Engineer: The target is the bacterial alkylphosphonate uptake protein: MIVKDSNGTALADGDSVLVIKDLKVKGTSVTLKRGTLCKNIRLTDDEELIECNVEKVKGLVLRTEFLKKA

The starting binder is a nanobody, numbered sequentially: QVQLQESGGGLVQAGDSLRLSCAASGRIYSNIIMGWFRQAPGKEREFVAASDWDGTIADSVKGRFTISRNNAKNTVYLQMNSLKPEDTAVYYCVATYALDPDEYDDPSQYQYWGQGTQVTVSS

In silico complex, binder last:
């Protein structure tokens, strides 16, 4: 299983990704803006999902179709 | 993977209330968004409600339907009051991680779908 960003670029644990469009995400008080940096990703057992840190929020799960490798 | 199981559907009369439940199982991360779509015979799937950060309810059912969630059980509820015959549909539980705020009513935004539960409202 290869987890890929929205451009087809392979992702790995520890990578950083950028949000490519404004997103509403449960667990944050604000919309994640396009260009927000999500650090220190972790792959999941779902090829469409990664876990990452955004600002002060740890462990957010995001869909890879909304992300590109930073 | 996430599995969704709806319950609580049935046959009721106009003006009655009904409460649907949907339990999520499998690998569930805390920021999962859960919600409801419905599909009447011969019609497209229609957004009903989502348990996002602020909660979102379709205009067609606002004031009659409410959504609530028990995070400890990974269960979402749809309370349906003042039911009308036009509410007759198969109600689908849906889930995803993150929404485009401008496309919350698009079925393609939702990664996981239940099998559906029938709600029939007779006049």
């Amino acid at each position: 299983m290869i987890v890929k960003d929205s451009n087809g670029t392979a992702l790995a644990d520890g990578d950083s990704v950028l949000v490519i469009k404004d997103l509403k995400v449960k667990g944050t008080s604000v919309t994640l803006k396009r260009g927000t940096l999500c650090k220190n990703i972790r792959l999941t057992d779902d090829e469409e999902l990664i876990e990452c840190n955004v600002e002060k929020v740890k462990g957010l799960v995001l869909r890879t179709e909304f992300l590109k490798k930073a | 993977q996430v599995q969704l199981q709806e319950s609580g559907g049935g046959l009721v009369q106009a003006g009655d209330s009904l409460r649907l439940s949907c339990a999520a199982s499998g690998r569930i991360y805390s920021n999962i968004i859960m919600g409801w779509f419905r599909q009447a015979p011969g019609k497209e799937r229609e957004f009903v409600a989502a348990s996002d950060w602020d909660g979102t309810i379709a205009d067609s059912v606002k004031g009659r339907f409410t959504i609530s969630r028990n995070n400890a059980k990974n269960t979402v509820y749809l309370q349906m009051n003042s039911l009308k015959p036009e509410d007759t549909a198969v109600y689908y539980c849906v889930a995803t991680y993150a929404l485009d705020p401008d496309e919350y009513d698009d079925p393609s935004q939702y990664q996981y779908w239940g099998q559906g539960t029938q709600v029939t409202v007779s006049s």

Analyst: All structures and binding effects here come from computation, not measurement.

Engineer: The first round is p.Ala98Asp + p.Leu99Asn in the binder's CDR3, with no reliable starting pose to show contacts. Keep or toss?

Analyst: Toss; predicted binding worsens. There is still no trustworthy pose to explain why, and the starting design remains the baseline.

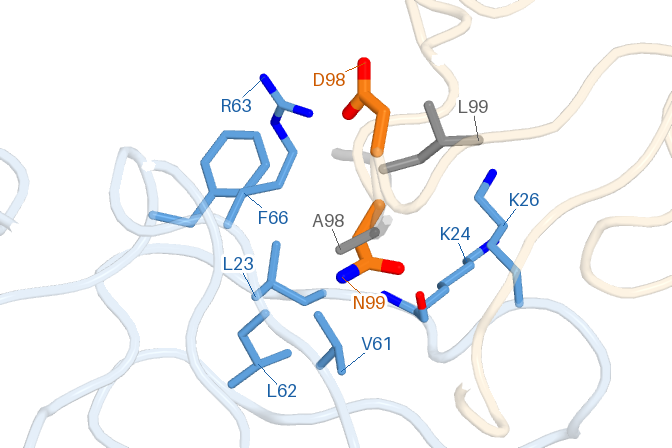
The swaps p.Ala98Asp + p.Leu99Asn, with old side chains gray, new ones orange, and target residues, including Lys24 and Arg63, blue. Dashes in these pictures mark polar contacts in a single prediction; the text goes by what most predictions agree on, which may be fewer bonds.

Engineer: Will p.Asn31Val, at a CDR1 position with unknown contacts, let the binder engage more strongly?

Analyst: No, less strongly, by prediction. The binder's placement stays uncertain, so the cause is unclear.

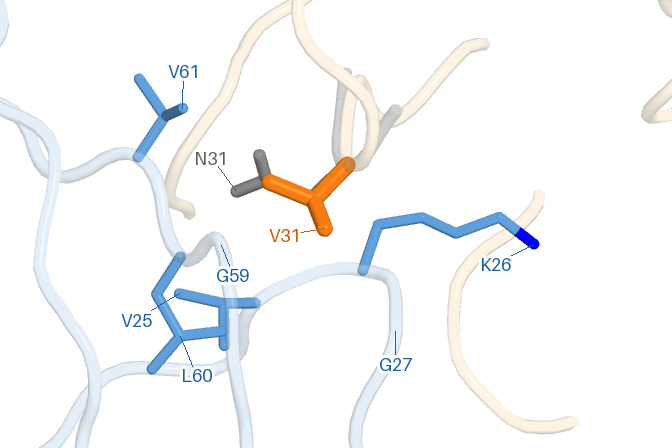
The swap p.Asn31Val with target Lys26, Leu60 and Val61.

Engineer: Imagine the baseline with only p.Leu99Tyr + p.Pro101Gln, in CDR3, again with no known contacts. How would affinity compare?

Analyst: Predicted affinity is higher, making this the baseline. A pose emerges: binder Tyr99 and Gln101 pack against target Lys24 and Asp22 respectively, each pairing backbone to backbone. Gln101 also touches and hydrogen-bonds to target Thr31. This strand-like pairing may anchor the loop, though neither swap can be credited alone.

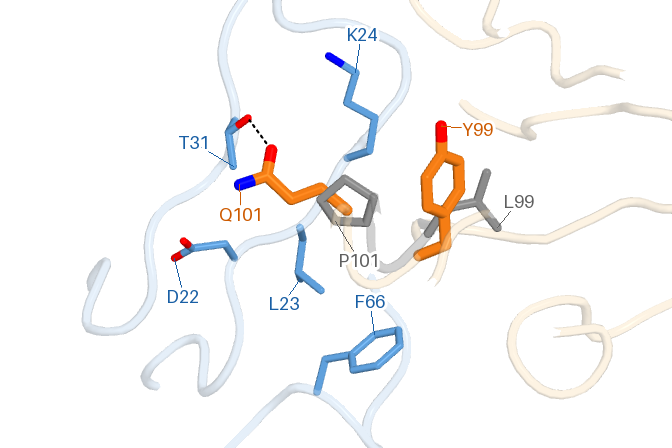
The swaps p.Leu99Tyr + p.Pro101Gln with target Asp22, Lys24 and Thr31.

Engineer: CDR3's Thr96 hydrogen-bonds to target Arg63. Following p.Thr96Ala, how does binding compare?

Analyst: It is predicted to be comparable, and the baseline keeps threonine. Alanine only grazes Arg63, but binder Tyr97 now leans on that arginine, perhaps compensating.

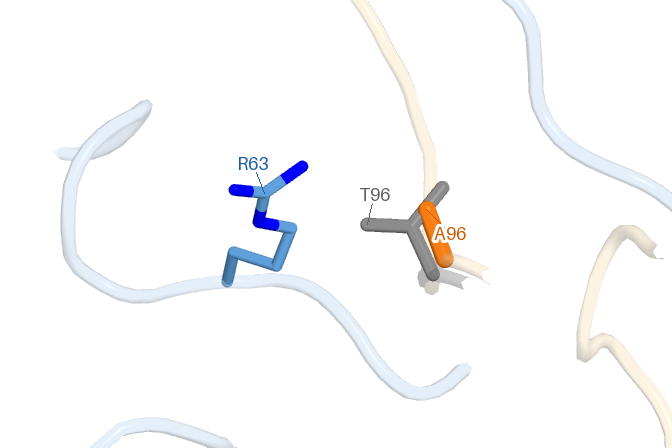
The swap p.Thr96Ala with target Arg63.

Engineer: CDR2's Asp52 rests against target Lys24. Should p.Asp52Trp be avoided?

Analyst: Yes, modelled binding drops. Tryptophan contacts target Lys24 and Ser29, while binder Gln101 shifts its packing from target Thr31 to Lys24. Losing a negative charge near lysine may outweigh the added surface.

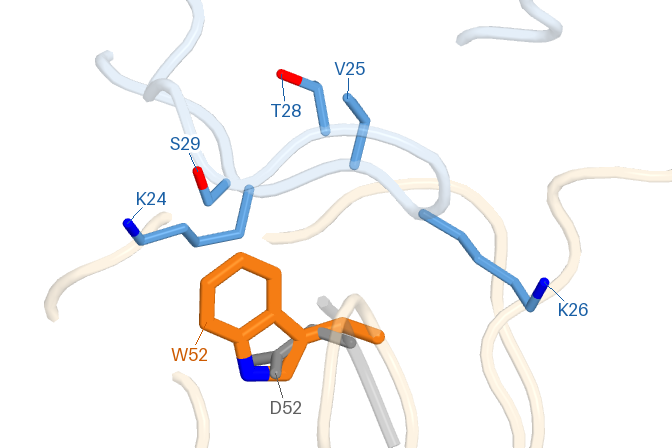
The swap p.Asp52Trp with target Lys24, Lys26 and Ser29.

Engineer: Binder Tyr99 lies along target Lys24 and bonds to its backbone. Could p.Tyr99Glu cost some grip?

Analyst: Yes, the predicted grip loosens, and no dependable pose remains. Glutamate could attract lysine, but a ring against lysine's hydrocarbon stem may matter more here.

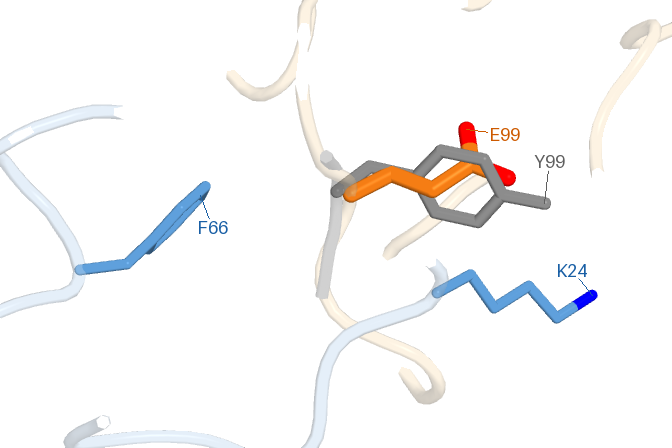
The swap p.Tyr99Glu with target Lys24 and Phe66.

Engineer: CDR3's Tyr97 sits against target Leu49 and Val61. Keep or toss p.Tyr97Trp?

Analyst: Toss; computed binding is far worse, and the pose becomes uncertain. The larger ring probably fits this hydrophobic patch poorly.

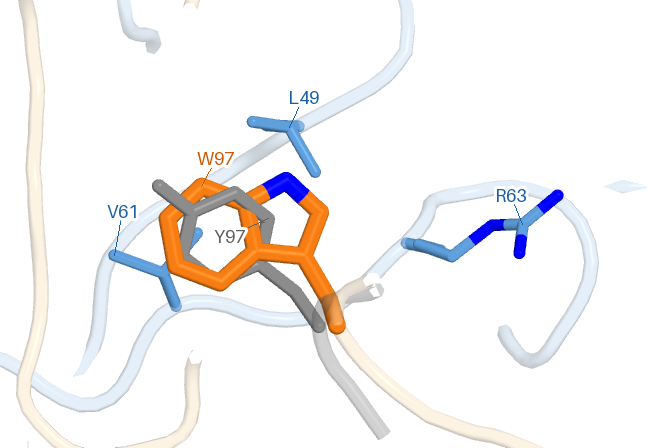
The swap p.Tyr97Trp with target Leu49, Val61 and Arg63.

Engineer: CDR1's Ile33 contacts target Val25. Will p.Ile33Val make the binder engage more strongly?

Analyst: No, it is expected to engage less strongly, with no clear placement. Valine is one carbon smaller and may fall short of that hydrophobic contact.

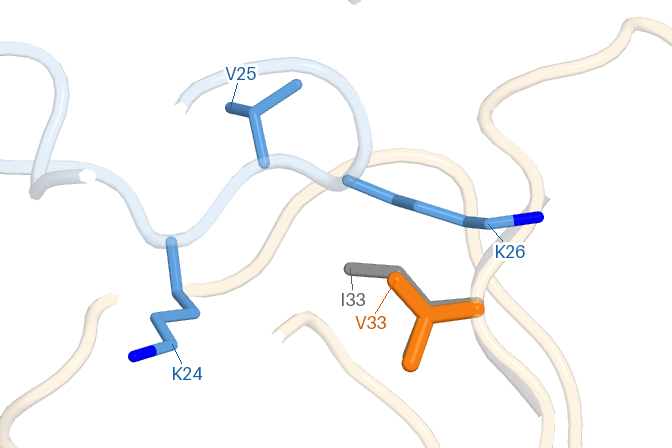
The swap p.Ile33Val with target Lys24, Val25 and Lys26.

Engineer: Imagine only p.Asp52Ser, replacing the binder aspartate beside target Lys24. How would affinity compare?

Analyst: Predicted affinity is lower, and the pose is unreliable. Small serine and bulky tryptophan both remove the acid, suggesting that charge matters here.

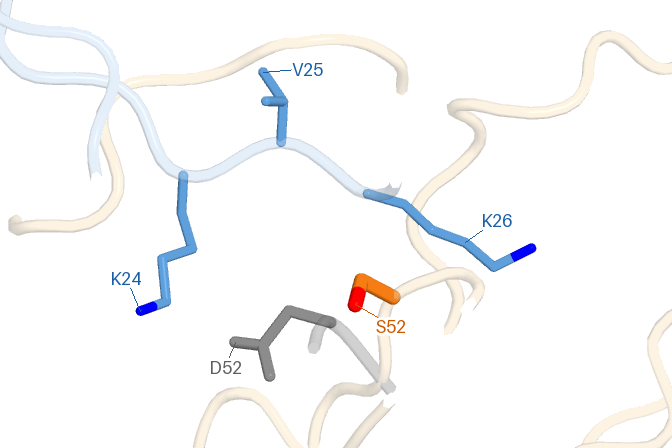
The p.Asp52Ser variant laid onto the earlier design's pose, with target Lys24, Val25 and Lys26.

Engineer: CDR3's Asp100 packs against target Lys21 and forms a salt bridge with it. How does the binder fare after p.Asp100His?

Analyst: It is predicted to bind worse. Histidine retains the packing but loses the salt bridge, the likely cost.

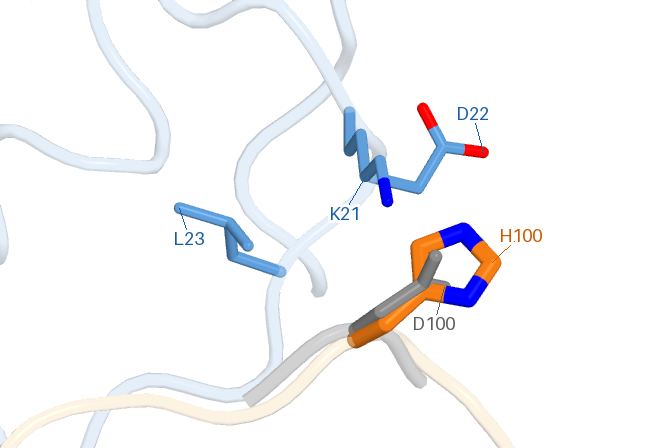
The swap p.Asp100His with target Lys21, Asp22 and Leu23.

Engineer: Should p.Tyr99Asn, replacing the binder's ring on target Lys24, be avoided?

Analyst: Yes, computed binding drops. The backbone bond survives, but the packing goes. Binder Asp52 gains a salt bridge to Lys24, and binder Gln111 a hydrogen bond to target Glu48, apparently too little to replace the ring.

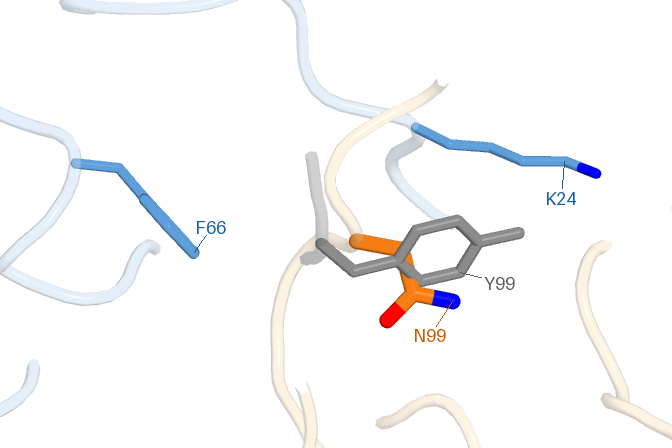
The swap p.Tyr99Asn with target Lys24 and Phe66.

Engineer: Could p.Asp100Asn, at the binder's salt bridge to target Lys21, cost some grip?

Analyst: Yes, the modelled grip loosens. Asparagine has a similar shape and still touches Lys21 without the bridge, which points to charge, as histidine does.

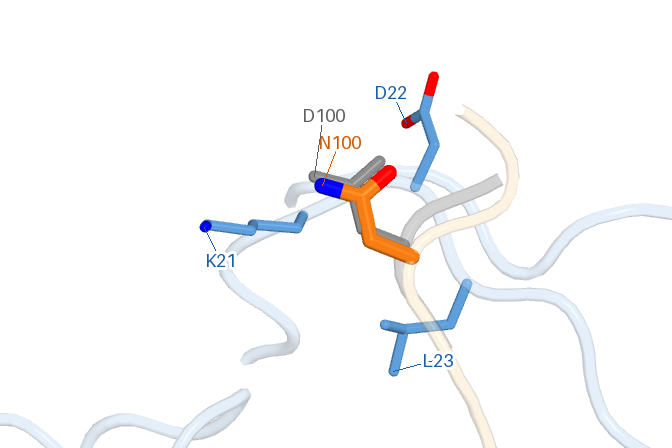
The swap p.Asp100Asn with target Lys21, Asp22 and Leu23.

Engineer: CDR1's Ile32 just brushes target Lys26. Keep or toss p.Ile32Asn?

Analyst: Toss; predicted binding worsens and the pose is no longer clear. So faint a contact hardly explains that; isoleucine may instead support the loop's shape.

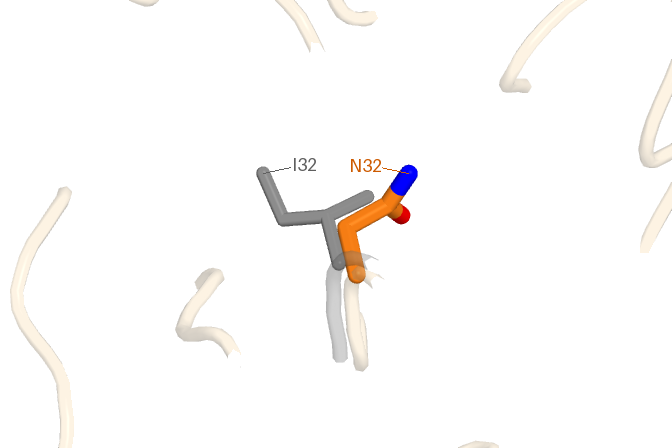
The swap p.Ile32Asn, with no target residue close enough to draw.

Engineer: Binder Ala98 contacts target Leu23 and Phe66, and its backbone hydrogen-bonds to target Arg63. Will p.Ala98Asp alone strengthen engagement?

Analyst: Yes, the binder is predicted to engage more strongly, and this becomes the baseline. Aspartate keeps those contacts and adds packing, a salt bridge to Arg63 and a hydrogen bond to its backbone, probably explaining the gain. The first round's loss may reflect the accompanying Asn99 or the different baseline.

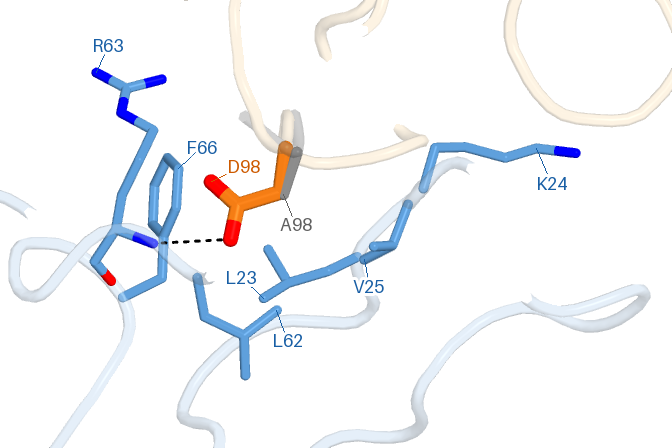
The swap p.Ala98Asp with target Leu23, Arg63 and Phe66.

Engineer: Imagine p.Tyr97Trp + p.Asp98Gly, changing the binder's ring on target Leu49 and Val61 and its acid on target Arg63. How would affinity compare?

Analyst: Predicted affinity is far lower, with no credible pose. Tryptophan is harmful alone on the earlier baseline, and glycine cannot form the salt bridge, but their shares here are unknown.

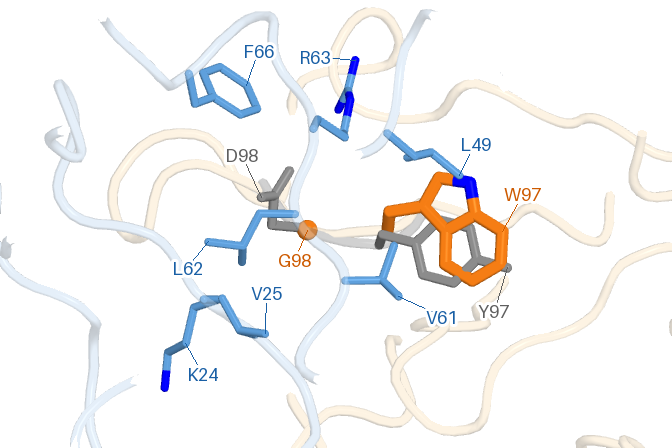
The p.Tyr97Trp + p.Asp98Gly variant laid onto the earlier design's pose, with target Leu49, Val61 and Arg63.

Engineer: CDR2's Trp53 lies against target Gly27, Thr28 and Ser29. Following p.Trp53Asp, how does the binder compare?

Analyst: It is predicted to bind better and becomes the baseline. Aspartate contacts target Lys26 and hydrogen-bonds to the backbone of Gly27 and Ser29. This loop seems to prefer a small hydrogen-bond acceptor over a broad ring.

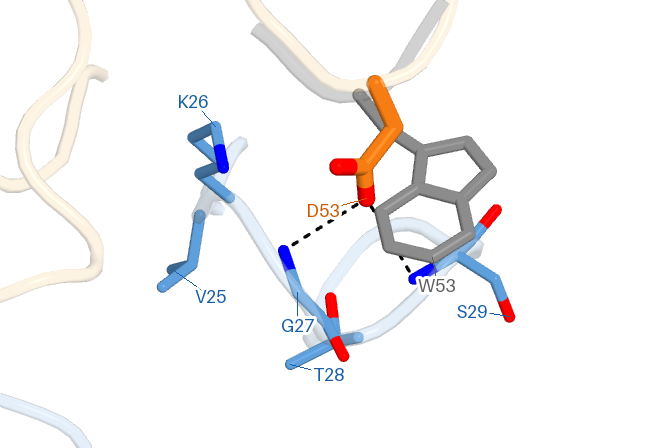
The swap p.Trp53Asp with target Lys26, Gly27 and Ser29.

Engineer: Binder Asp52 now has no consistent target contact. Should p.Asp52Glu be avoided?

Analyst: No, it boosts computed binding and joins the baseline. Glutamate only skims target Lys26, while binder Gln101 gains packing against target Lys24. The contacts explain little, though a longer acid may bring its charge nearer the lysines.

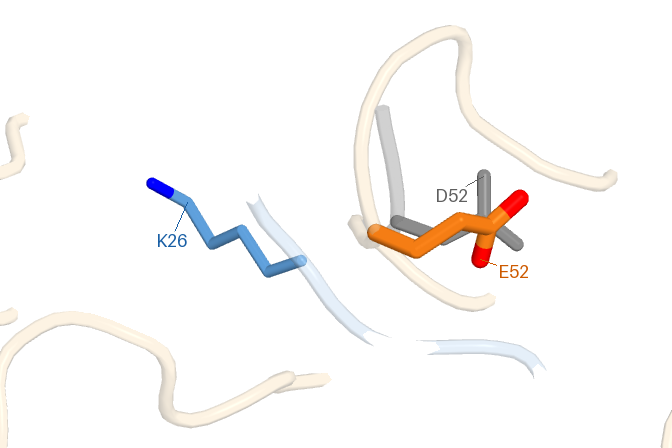
The swap p.Asp52Glu with target Lys26.

Engineer: Binder Asn31 contacts target Lys26, Leu60 and Val61, hydrogen-bonding to Val61's backbone, while binder Tyr99 pairs with target Lys24. Could p.Asn31Thr + p.Tyr99Phe cost some grip?

Analyst: Yes, the predicted grip loosens greatly. Threonine loses the hydrogen bond and scarcely reaches target Lys26, Gly59 and Val61, whereas phenylalanine preserves tyrosine's contacts. That suggests position 31, although neither swap is isolated.

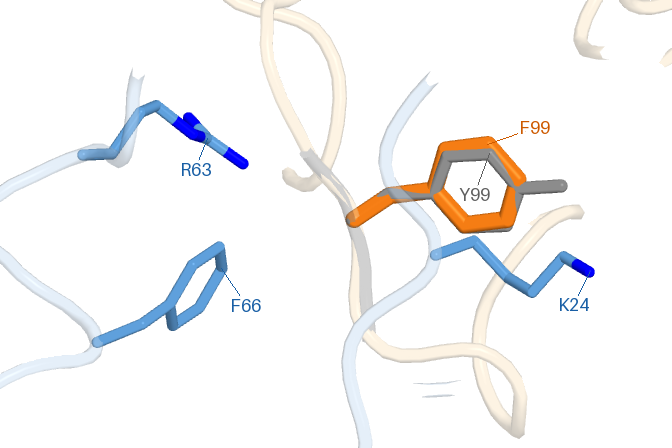
The swap p.Tyr99Phe with target Lys24, Arg63 and Phe66.

Engineer: Which design is best overall?

Analyst: The one carrying p.Asp52Glu + p.Trp53Asp + p.Ala98Asp + p.Leu99Tyr + p.Pro101Gln, which has a confident pose and is predicted to bind far better than the start: QVQLQESGGGLVQAGDSLRLSCAASGRIYSNIIMGWFRQAPGKEREFVAASEDDGTIADSVKGRFTISRNNAKNTVYLQMNSLKPEDTAVYYCVATYDYDQDEYDDPSQYQYWGQGTQVTVSS

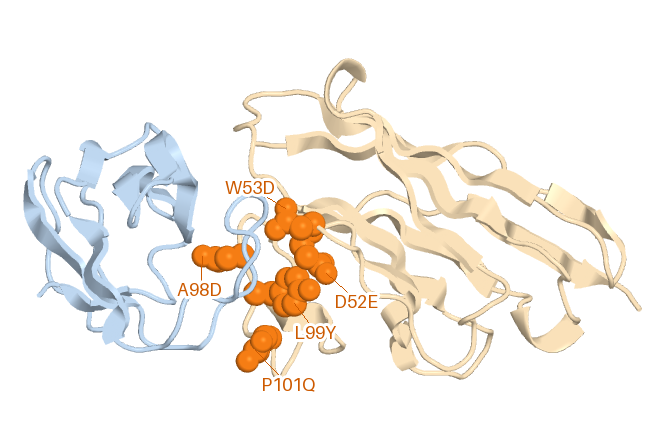
The final complex, with the target pale blue, the binder pale orange and side chains changed from the start as orange spheres.

Engineer: What does this target want from a binder?

Analyst: The predictions favor a CDR3 that pairs its backbone with target Asp22 and Lys24, using glutamine at 101 and an aromatic ring at 99. They favor acids at binder 98 for target Arg63, at 52 and 53 near the loop around target Lys26, and at 100 beside target Lys21, although that last salt bridge is absent from the final model. Binder Tyr97 and Ile33 supply hydrophobic packing, and binder Asn31 bonds to the target's backbone, while Thr96 tolerates alanine.

On the binder, they argue against tryptophan at 97, neutralizing 52 or 100, losing the ring at 99, shortening Ile33, making Ile32 polar and, less certainly, placing a beta-branched side chain at 31.